Q: A phenylalanine flanked by glycines sits on one strand of a binding site in a DUF3617 family protein from Sphingomonas. That protein is the target, and the starting design is a helical minibinder.

Target: MCVGATLVVAATPLPRLAQIPGGLWEVSGIPGQAPVRQCFSTRTITQFEHRGEACPRTVVSQSGDTTVLQYNCPSGGFGRSEVTVITPRSLRIDTQGISRGLPFHFVMQARRIGGCPGY

Starting binder: QTVKQAVKILRKLKKKFKGNKRLVRRIKILIHVLQNYPPDMLEKILNEFFKKQPEAKKEFEKELAKDQ

This is the structural model for those sequences.
Amino acid sequence: MCVGATLVVAATPLPRLAQIPGGLWEVSGIPGQAPVRQCFSTRTITQFEHRGEACPRTVVSQSGDTTVLQYNCPSGGFGRSEVTVITPRSLRIDTQGISRGLPFHFVMQARRIGGCPGY
Amino acid sequence: QTVKQAVKILRKLKKKFKGNKRLVRRIKILIHVLQNYPPDMLEKILNEFFKKQPEAKKEFEKELAKDQ
């Protein structure tokens, strides 16, 4: 019987990405769209194609300023996002997967331009 | 079926559906997704894709049967 608390801390969920606050973000690079300014949490910006859905996510890897995460959604869609923290207010997000039966792959740039109530 | 086999078949379909630019673009992106996801996700990825592309599904299954 293991008496001691085995500290099973998944060290990968917390690093650089955890430093990124929610707020008002400007997102560019979305195919066929002008830049979007909206309130995002870190979760919603990193699962952009499924940002209106609560999707369980897994951190696949963390290396330097880059975190790779994968999420699977109750709707059956899914995605994989490679998130590079350029500064605390600036992200490059390379995202791919399938949304509503349509495959997607694009790179977006996200810049935090302010706060949002509740973020 | 394997990711390598699936990608080979999808490249044939891309050529077969050459006149359908939207489908060709979707197949190109699908190949990228398959090559960048864990192999155990292969069936889930294909099933999700084929929900909206029944003609491509039919041709994929036809080509797959030739390899078996």

How do they meet?

A: The binder's second and third helices, and the loop between them, lie against target strands bearing that phenylalanine, F78, along with Q96, I98 and P103. All structures and binding effects here are computed, not measured. Each mutant of the binder is compared with the parent, the best design up to that point.

Q: I need a binder at least as good as the parent. Does Q53W clear that bar?

A: Yes, it is predicted to roughly match it. In the loop after helix 3, tryptophan only grazes target G101 and L102, as glutamine does. Binder R26 gains a hydrogen bond to the target's P103 backbone and binder K52 reaches L102, without a clear benefit. The parent stays.

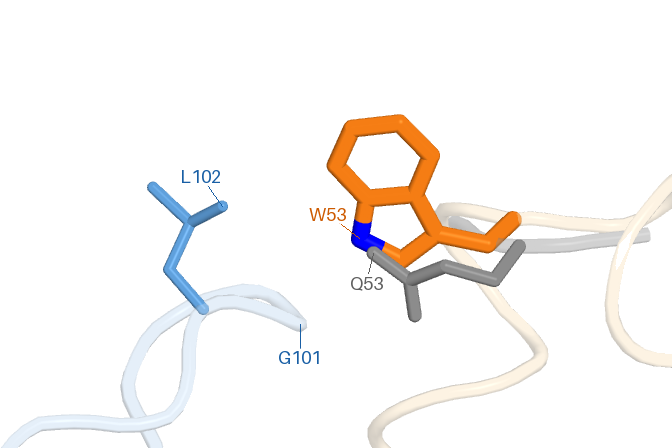
Q53W near target G101 and L102, with the old side chain gray, the new one orange and target residues blue. In every panel, a dashed line is a polar contact in that particular model; some don't hold up in repeat predictions, and the text doesn't count them.

Q: Does R26Y+Q53D strengthen or weaken the complex?

A: It weakens the modelled complex. R26, in helix 2, lies against target L102 and P103, but the mutant has no reliable placement. A rigid ring may fit there less well than flexible arginine, though the new charge at 53 could also be responsible.

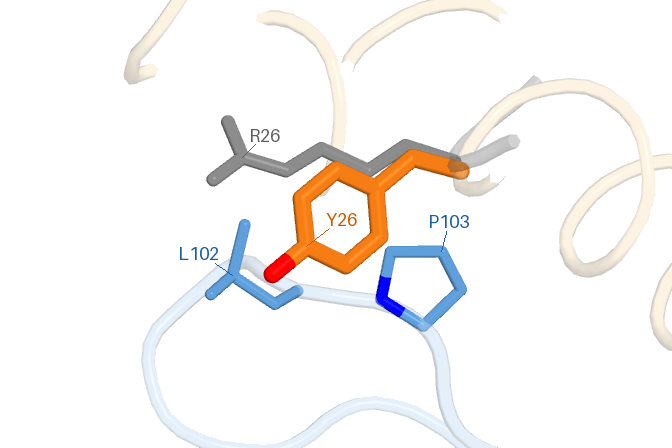
R26Y beside target L102 and P103.

Q: Does V33N make this a better binder?

A: No, a worse one by prediction. V33, in helix 2, lightly brushes target Q96, G97 and F104, and with asparagine the binding geometry becomes uncertain. A polar amide probably sheds water here without finding hydrogen bonds to compensate.

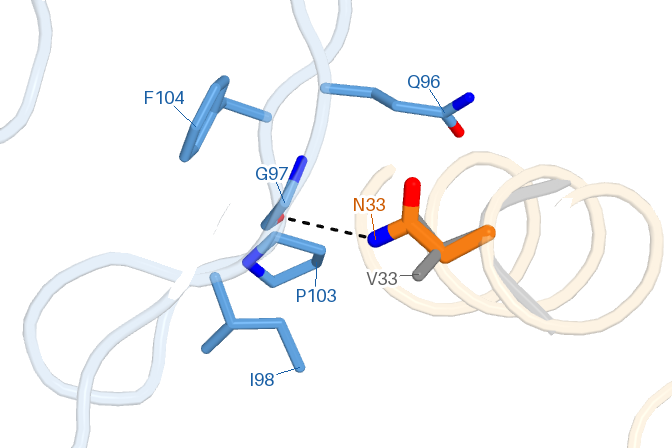
V33N near target Q96, G97 and F104.

Q: Does K18R+L30V sacrifice binding strength?

A: No, predicted strength improves, and this mutant becomes the parent. Loop position 18 has no lasting target contact with either side chain. In helix 2, L30 only skims target I98 and P103, whereas V30 settles against P103. The shorter side chain may fit more neatly, but neither mutation is tested alone.

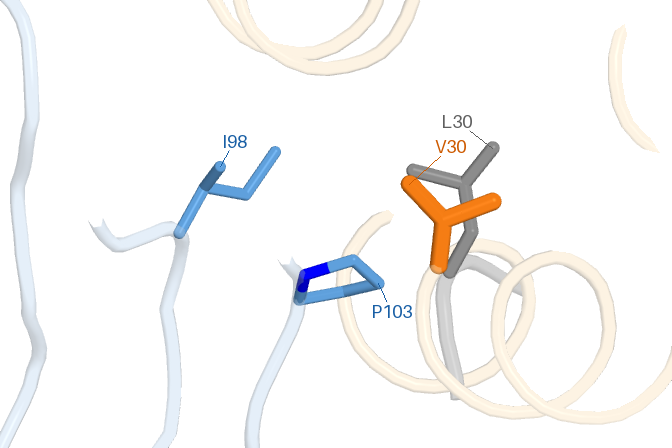
L30V beside target I98 and P103.

Q: What is the impact of F49T on binding strength?

A: Computed strength decreases sharply. F49, in helix 3, rests on target P103, and aromatic rings make good partners for proline rings. Threonine is probably too small and polar to substitute, and the mutant finds no convincing binding position.

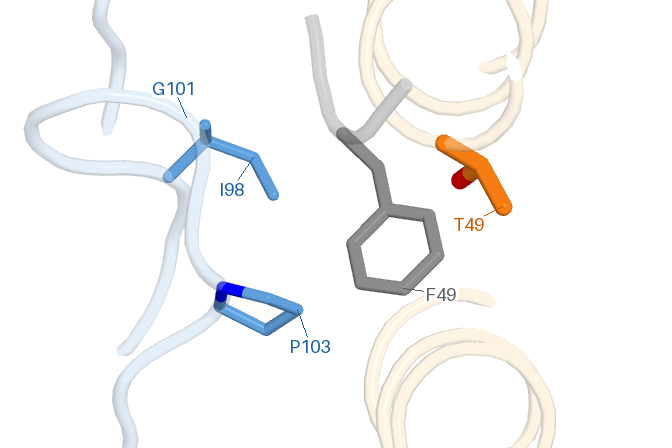
F49T near target I98, G101 and P103.

Q: How does I29V+Q53L affect affinity?

A: Predicted affinity decreases greatly. In helix 2, V29 still meets target P103 and F104 as isoleucine does, while L53 drifts out of steady contact. Binder E48 loses target G76, and binder K52 loses target R100. Helix 3 may sit less snugly, but the cause could be either mutation.

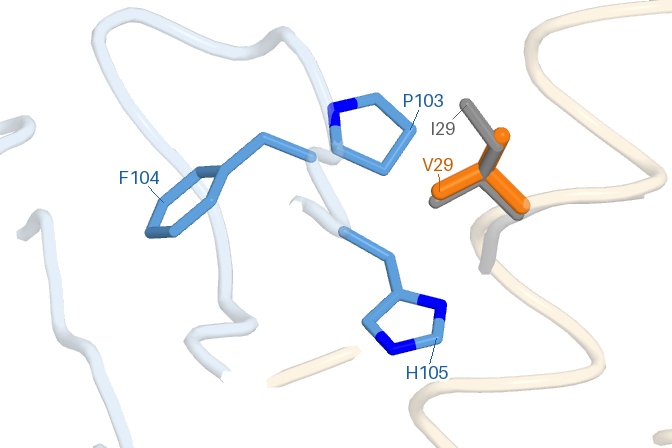
I29V against target P103, F104 and H105.

Q: Is I29A at least as good as the parent?

A: No, it is predicted to fall far short. Alanine removes most of the side chain that covers target P103 and F104, and no dependable arrangement of the complex emerges. That nonpolar patch appears to need more bulk than a methyl group offers.

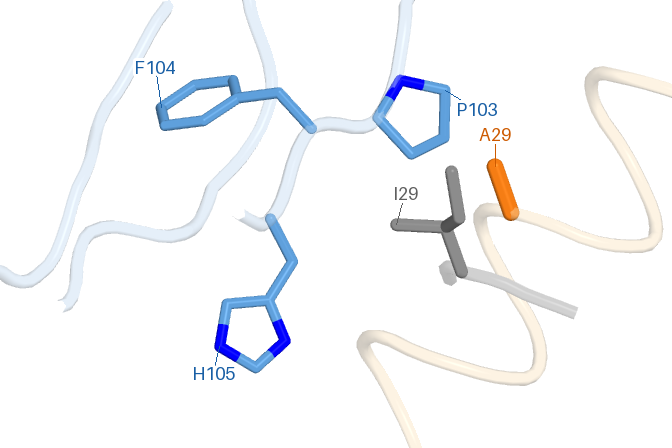
I29A facing target P103, F104 and H105.

Q: Is the complex stronger or weaker with I29W+E48L?

A: Much weaker in the prediction, with the binder's position unresolved. Tryptophan may crowd target P103 and F104. In helix 3, E48 lies along target G76, F78 and I98, and leucine replaces its chain and charged tip with a nonpolar fork. The two effects cannot be separated.

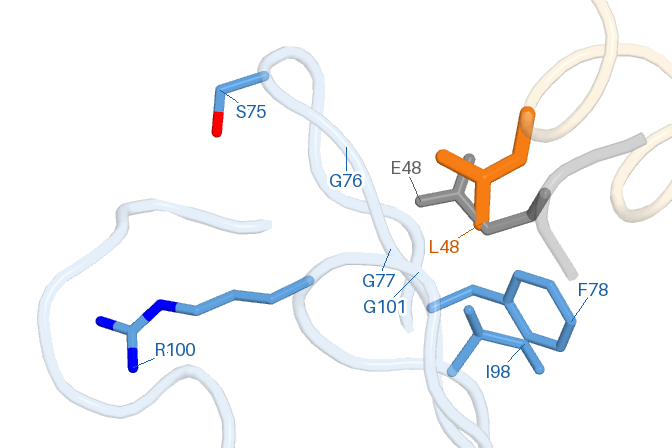
E48L near target G76, F78 and I98.

Q: Does I45V+F49W give a better binder?

A: No, it is expected to be worse. Both positions are in helix 3. V45 keeps isoleucine's contact with target F78 and adds I98, while W49 stays on target P103. The contacts do not explain the decline.

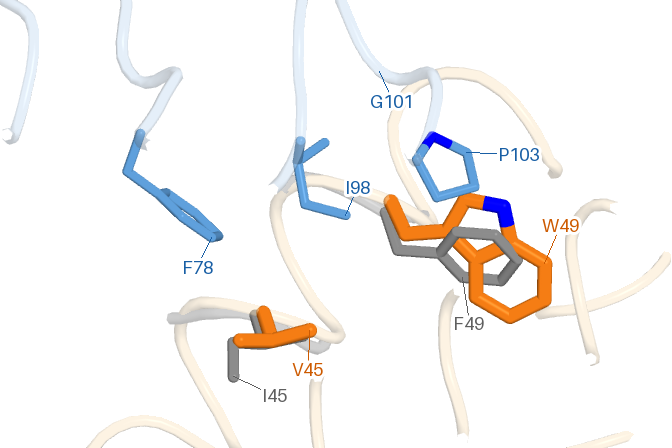
I45V and F49W beside target F78, I98 and P103.

Q: Does V33I cost any binding strength?

A: No, predicted strength improves greatly, making this the new parent. Where valine barely reaches the target, isoleucine packs against G97. Binder M41 also comes to rest on target F78, although binder V30 eases off P103. Glycine leaves room above the strand, and an extra nonpolar carbon plausibly fills it. That also fits the poor showing of polar asparagine.

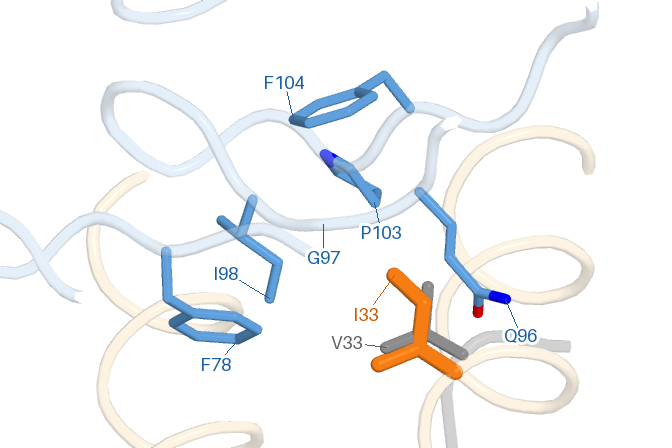
V33I near target Q96, G97 and I98.

Q: What does Y37P+P38V do to binding strength?

A: Modelled strength decreases. Y37, in the loop between helices 2 and 3, spreads across target Q70, F78, R80 and Q96 and hydrogen-bonds to the backbone of R80 and Q96. Proline has only a backbone hydrogen bond to R80, and position 38 stays marginal as valine. Binder V30, H32 and I33 gain contacts, but apparently too little to offset the missing ring or an altered loop.

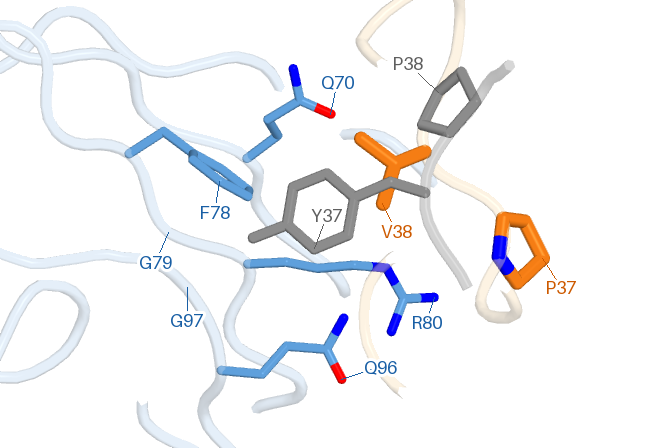
Y37P and P38V near target Q70, F78, R80 and Q96.

Q: What is the effect of K44E on affinity?

A: Computed affinity decreases steeply. Both side chains lie on target F78 from helix 3. Binder E48 shifts, leaving target G76 and hydrogen-bonding to the G101 backbone. A negative charge one turn from E48 may repel it, and lysine's positive charge probably suits the aromatic neighbour better.

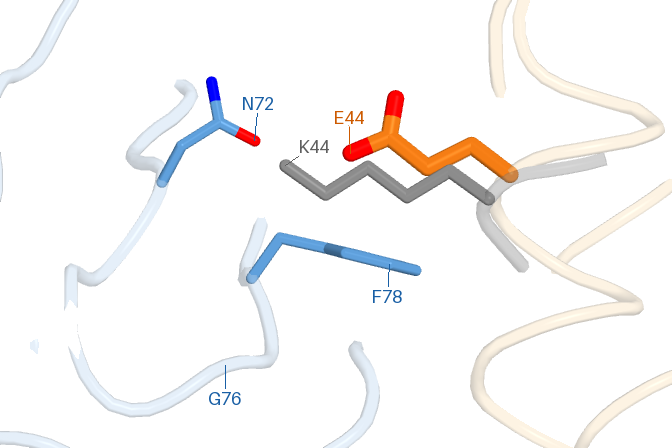
K44E beside target N72, G76 and F78.

Q: Does Y37D+I45F meet the standard the parent sets?

A: No, the prediction puts it far below. D37 forms a salt bridge with target R80 and a backbone hydrogen bond to Q96, but gives up tyrosine's packing on Q70, F78 and Q96. F45 meets target I98 instead of F78, and binder M41 also leaves F78. Binder V30 and I33 gain some packing, yet uncovering F78 likely costs more than the new contacts return.

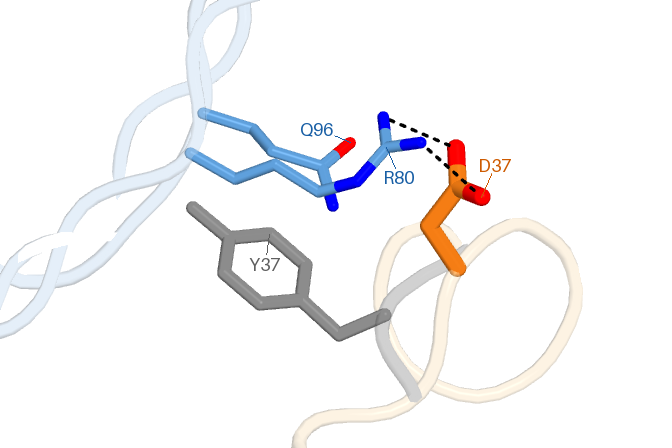
Y37D near target R80 and Q96, with the old binder laid onto the new pose.

Q: Does N36R+M41H strengthen the complex or weaken it?

A: It weakens the predicted complex considerably. At the end of helix 2, arginine only brushes target R80 and Q96, as asparagine does. In helix 3, H41 gives up methionine's contact with target F78 and merely grazes Q70, while binder Y37 loses its hold on Q96. Lost nonpolar packing, a positive charge near R80, or both may be responsible.

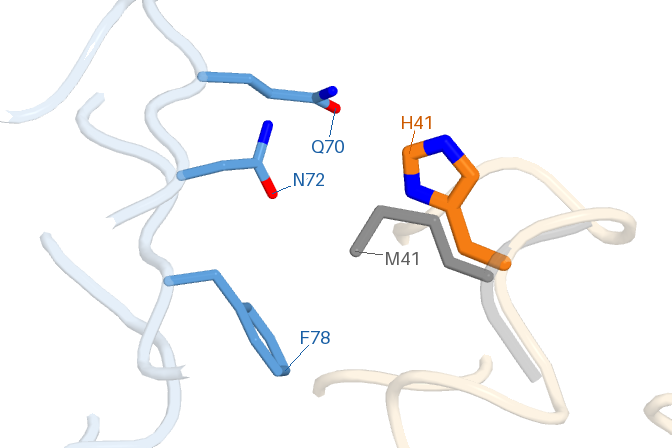
M41H near target Q70, N72 and F78.

Q: Is the binder any better with F49V?

A: No, it is predicted to be much worse. Phenylalanine covers target P103, whereas the valine mutant cannot be placed with confidence. Valine is nonpolar, so greasiness alone seems insufficient without the ring's reach and flat face.

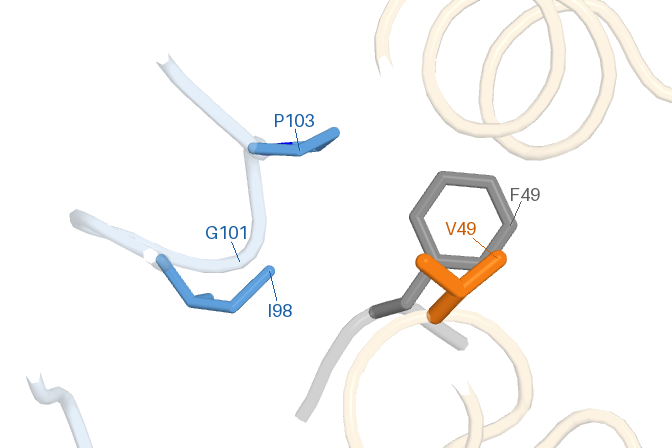
F49V near target I98, G101 and P103.

Q: Does Y37L+E48K give up binding strength?

A: Yes, a great deal of predicted strength. L37 still touches target F78, R80 and Q96, but loses Q70 and tyrosine's hydrogen bonds. K48 keeps target G76 and I98 and bonds to the G76 backbone, but leaves F78. Binder I33 and N36 gain contacts, while binder K52 loses target R100. Either the missing tyrosine or a positive charge between binder K44 and K52 could explain the drop.

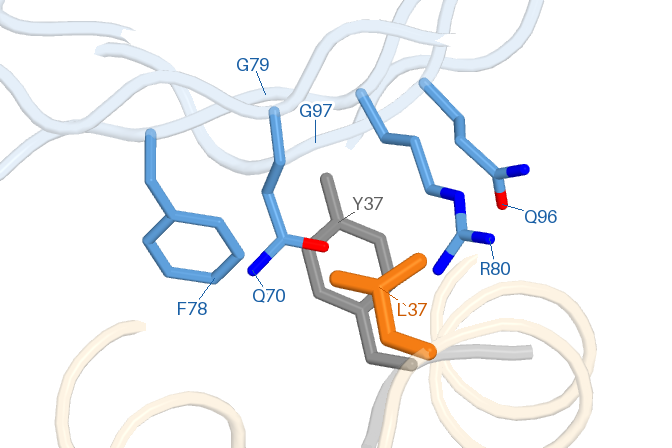
Y37L against target F78, R80 and Q96.

Q: How does F49D affect binding strength?

A: Expected strength decreases heavily, and the binding mode becomes unclear. Aspartate puts a short, charged group where phenylalanine meets target P103. As with threonine and valine, the missing ring is the likely problem, here perhaps compounded by burying a charge.

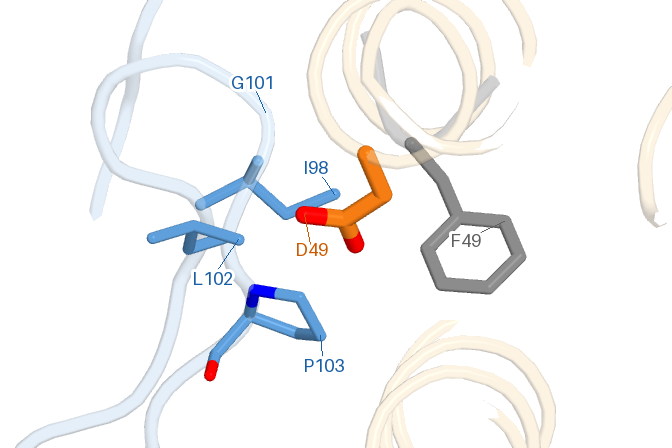
F49D near target I98, L102 and P103, with the mutant laid onto the earlier design's pose.

Q: What happens to affinity with V30A+F49Q?

A: Predicted affinity decreases markedly, with no trustworthy fit to the target. V30 only skims target I98 and P103 in this parent, while F49 sits directly on P103. The other replacements at 49 suggest that losing the ring could be enough, though alanine may contribute.

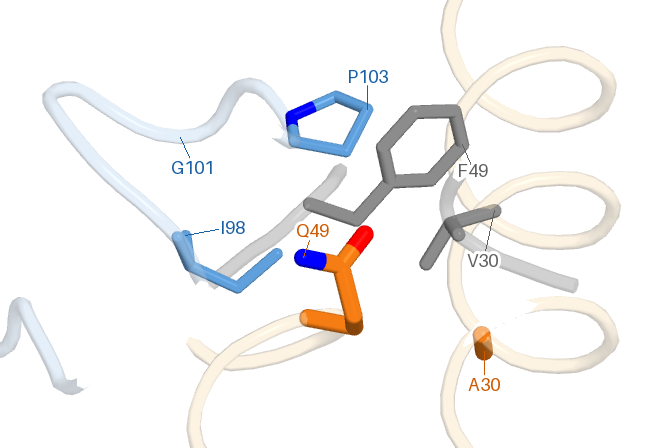
V30A and F49Q near target I98, G101 and P103.

Q: Which design comes out best overall?

A: The one carrying K18R+L30V+V33I. It is predicted to bind far better than the starting design, with a confidently modelled interface.

Final binder: QTVKQAVKILRKLKKKFRGNKRLVRRIKIVIHILQNYPPDMLEKILNEFFKKQPEAKKEFEKELAKDQ

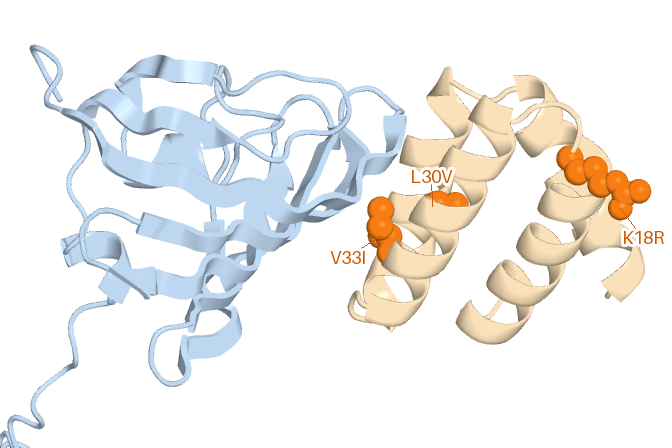
The final complex, with the target pale blue, the binder pale orange and the side chains that differ from the start as orange spheres.

Q: What does this target want from a binder?

A: The predictions favor close, largely nonpolar coverage of two patches. Around target P103 and F104, they favor isoleucine at binder 29 and phenylalanine at 49, with R26 alongside. Around target F78, they favor M41, K44, I45 and E48, with a tyrosine at 37 that both packs and hydrogen-bonds to the target backbone. Between the patches, isoleucine at 33 over target G97 gives the clearest single improvement. Binder H32 on target H105, and binder K52 on target R100 and G101, complete the edges.

They disfavor small or charged replacements at 49, alanine at 29, asparagine at 33 and a negative charge at 44. The preferences at 26, 37, 41, 45 and 48 are less certain because they come from paired mutations, as does the benefit of R18 and V30. New contacts alone are a poor guide, since even a mutant with an added salt bridge is predicted to bind far worse when it leaves target F78 less covered.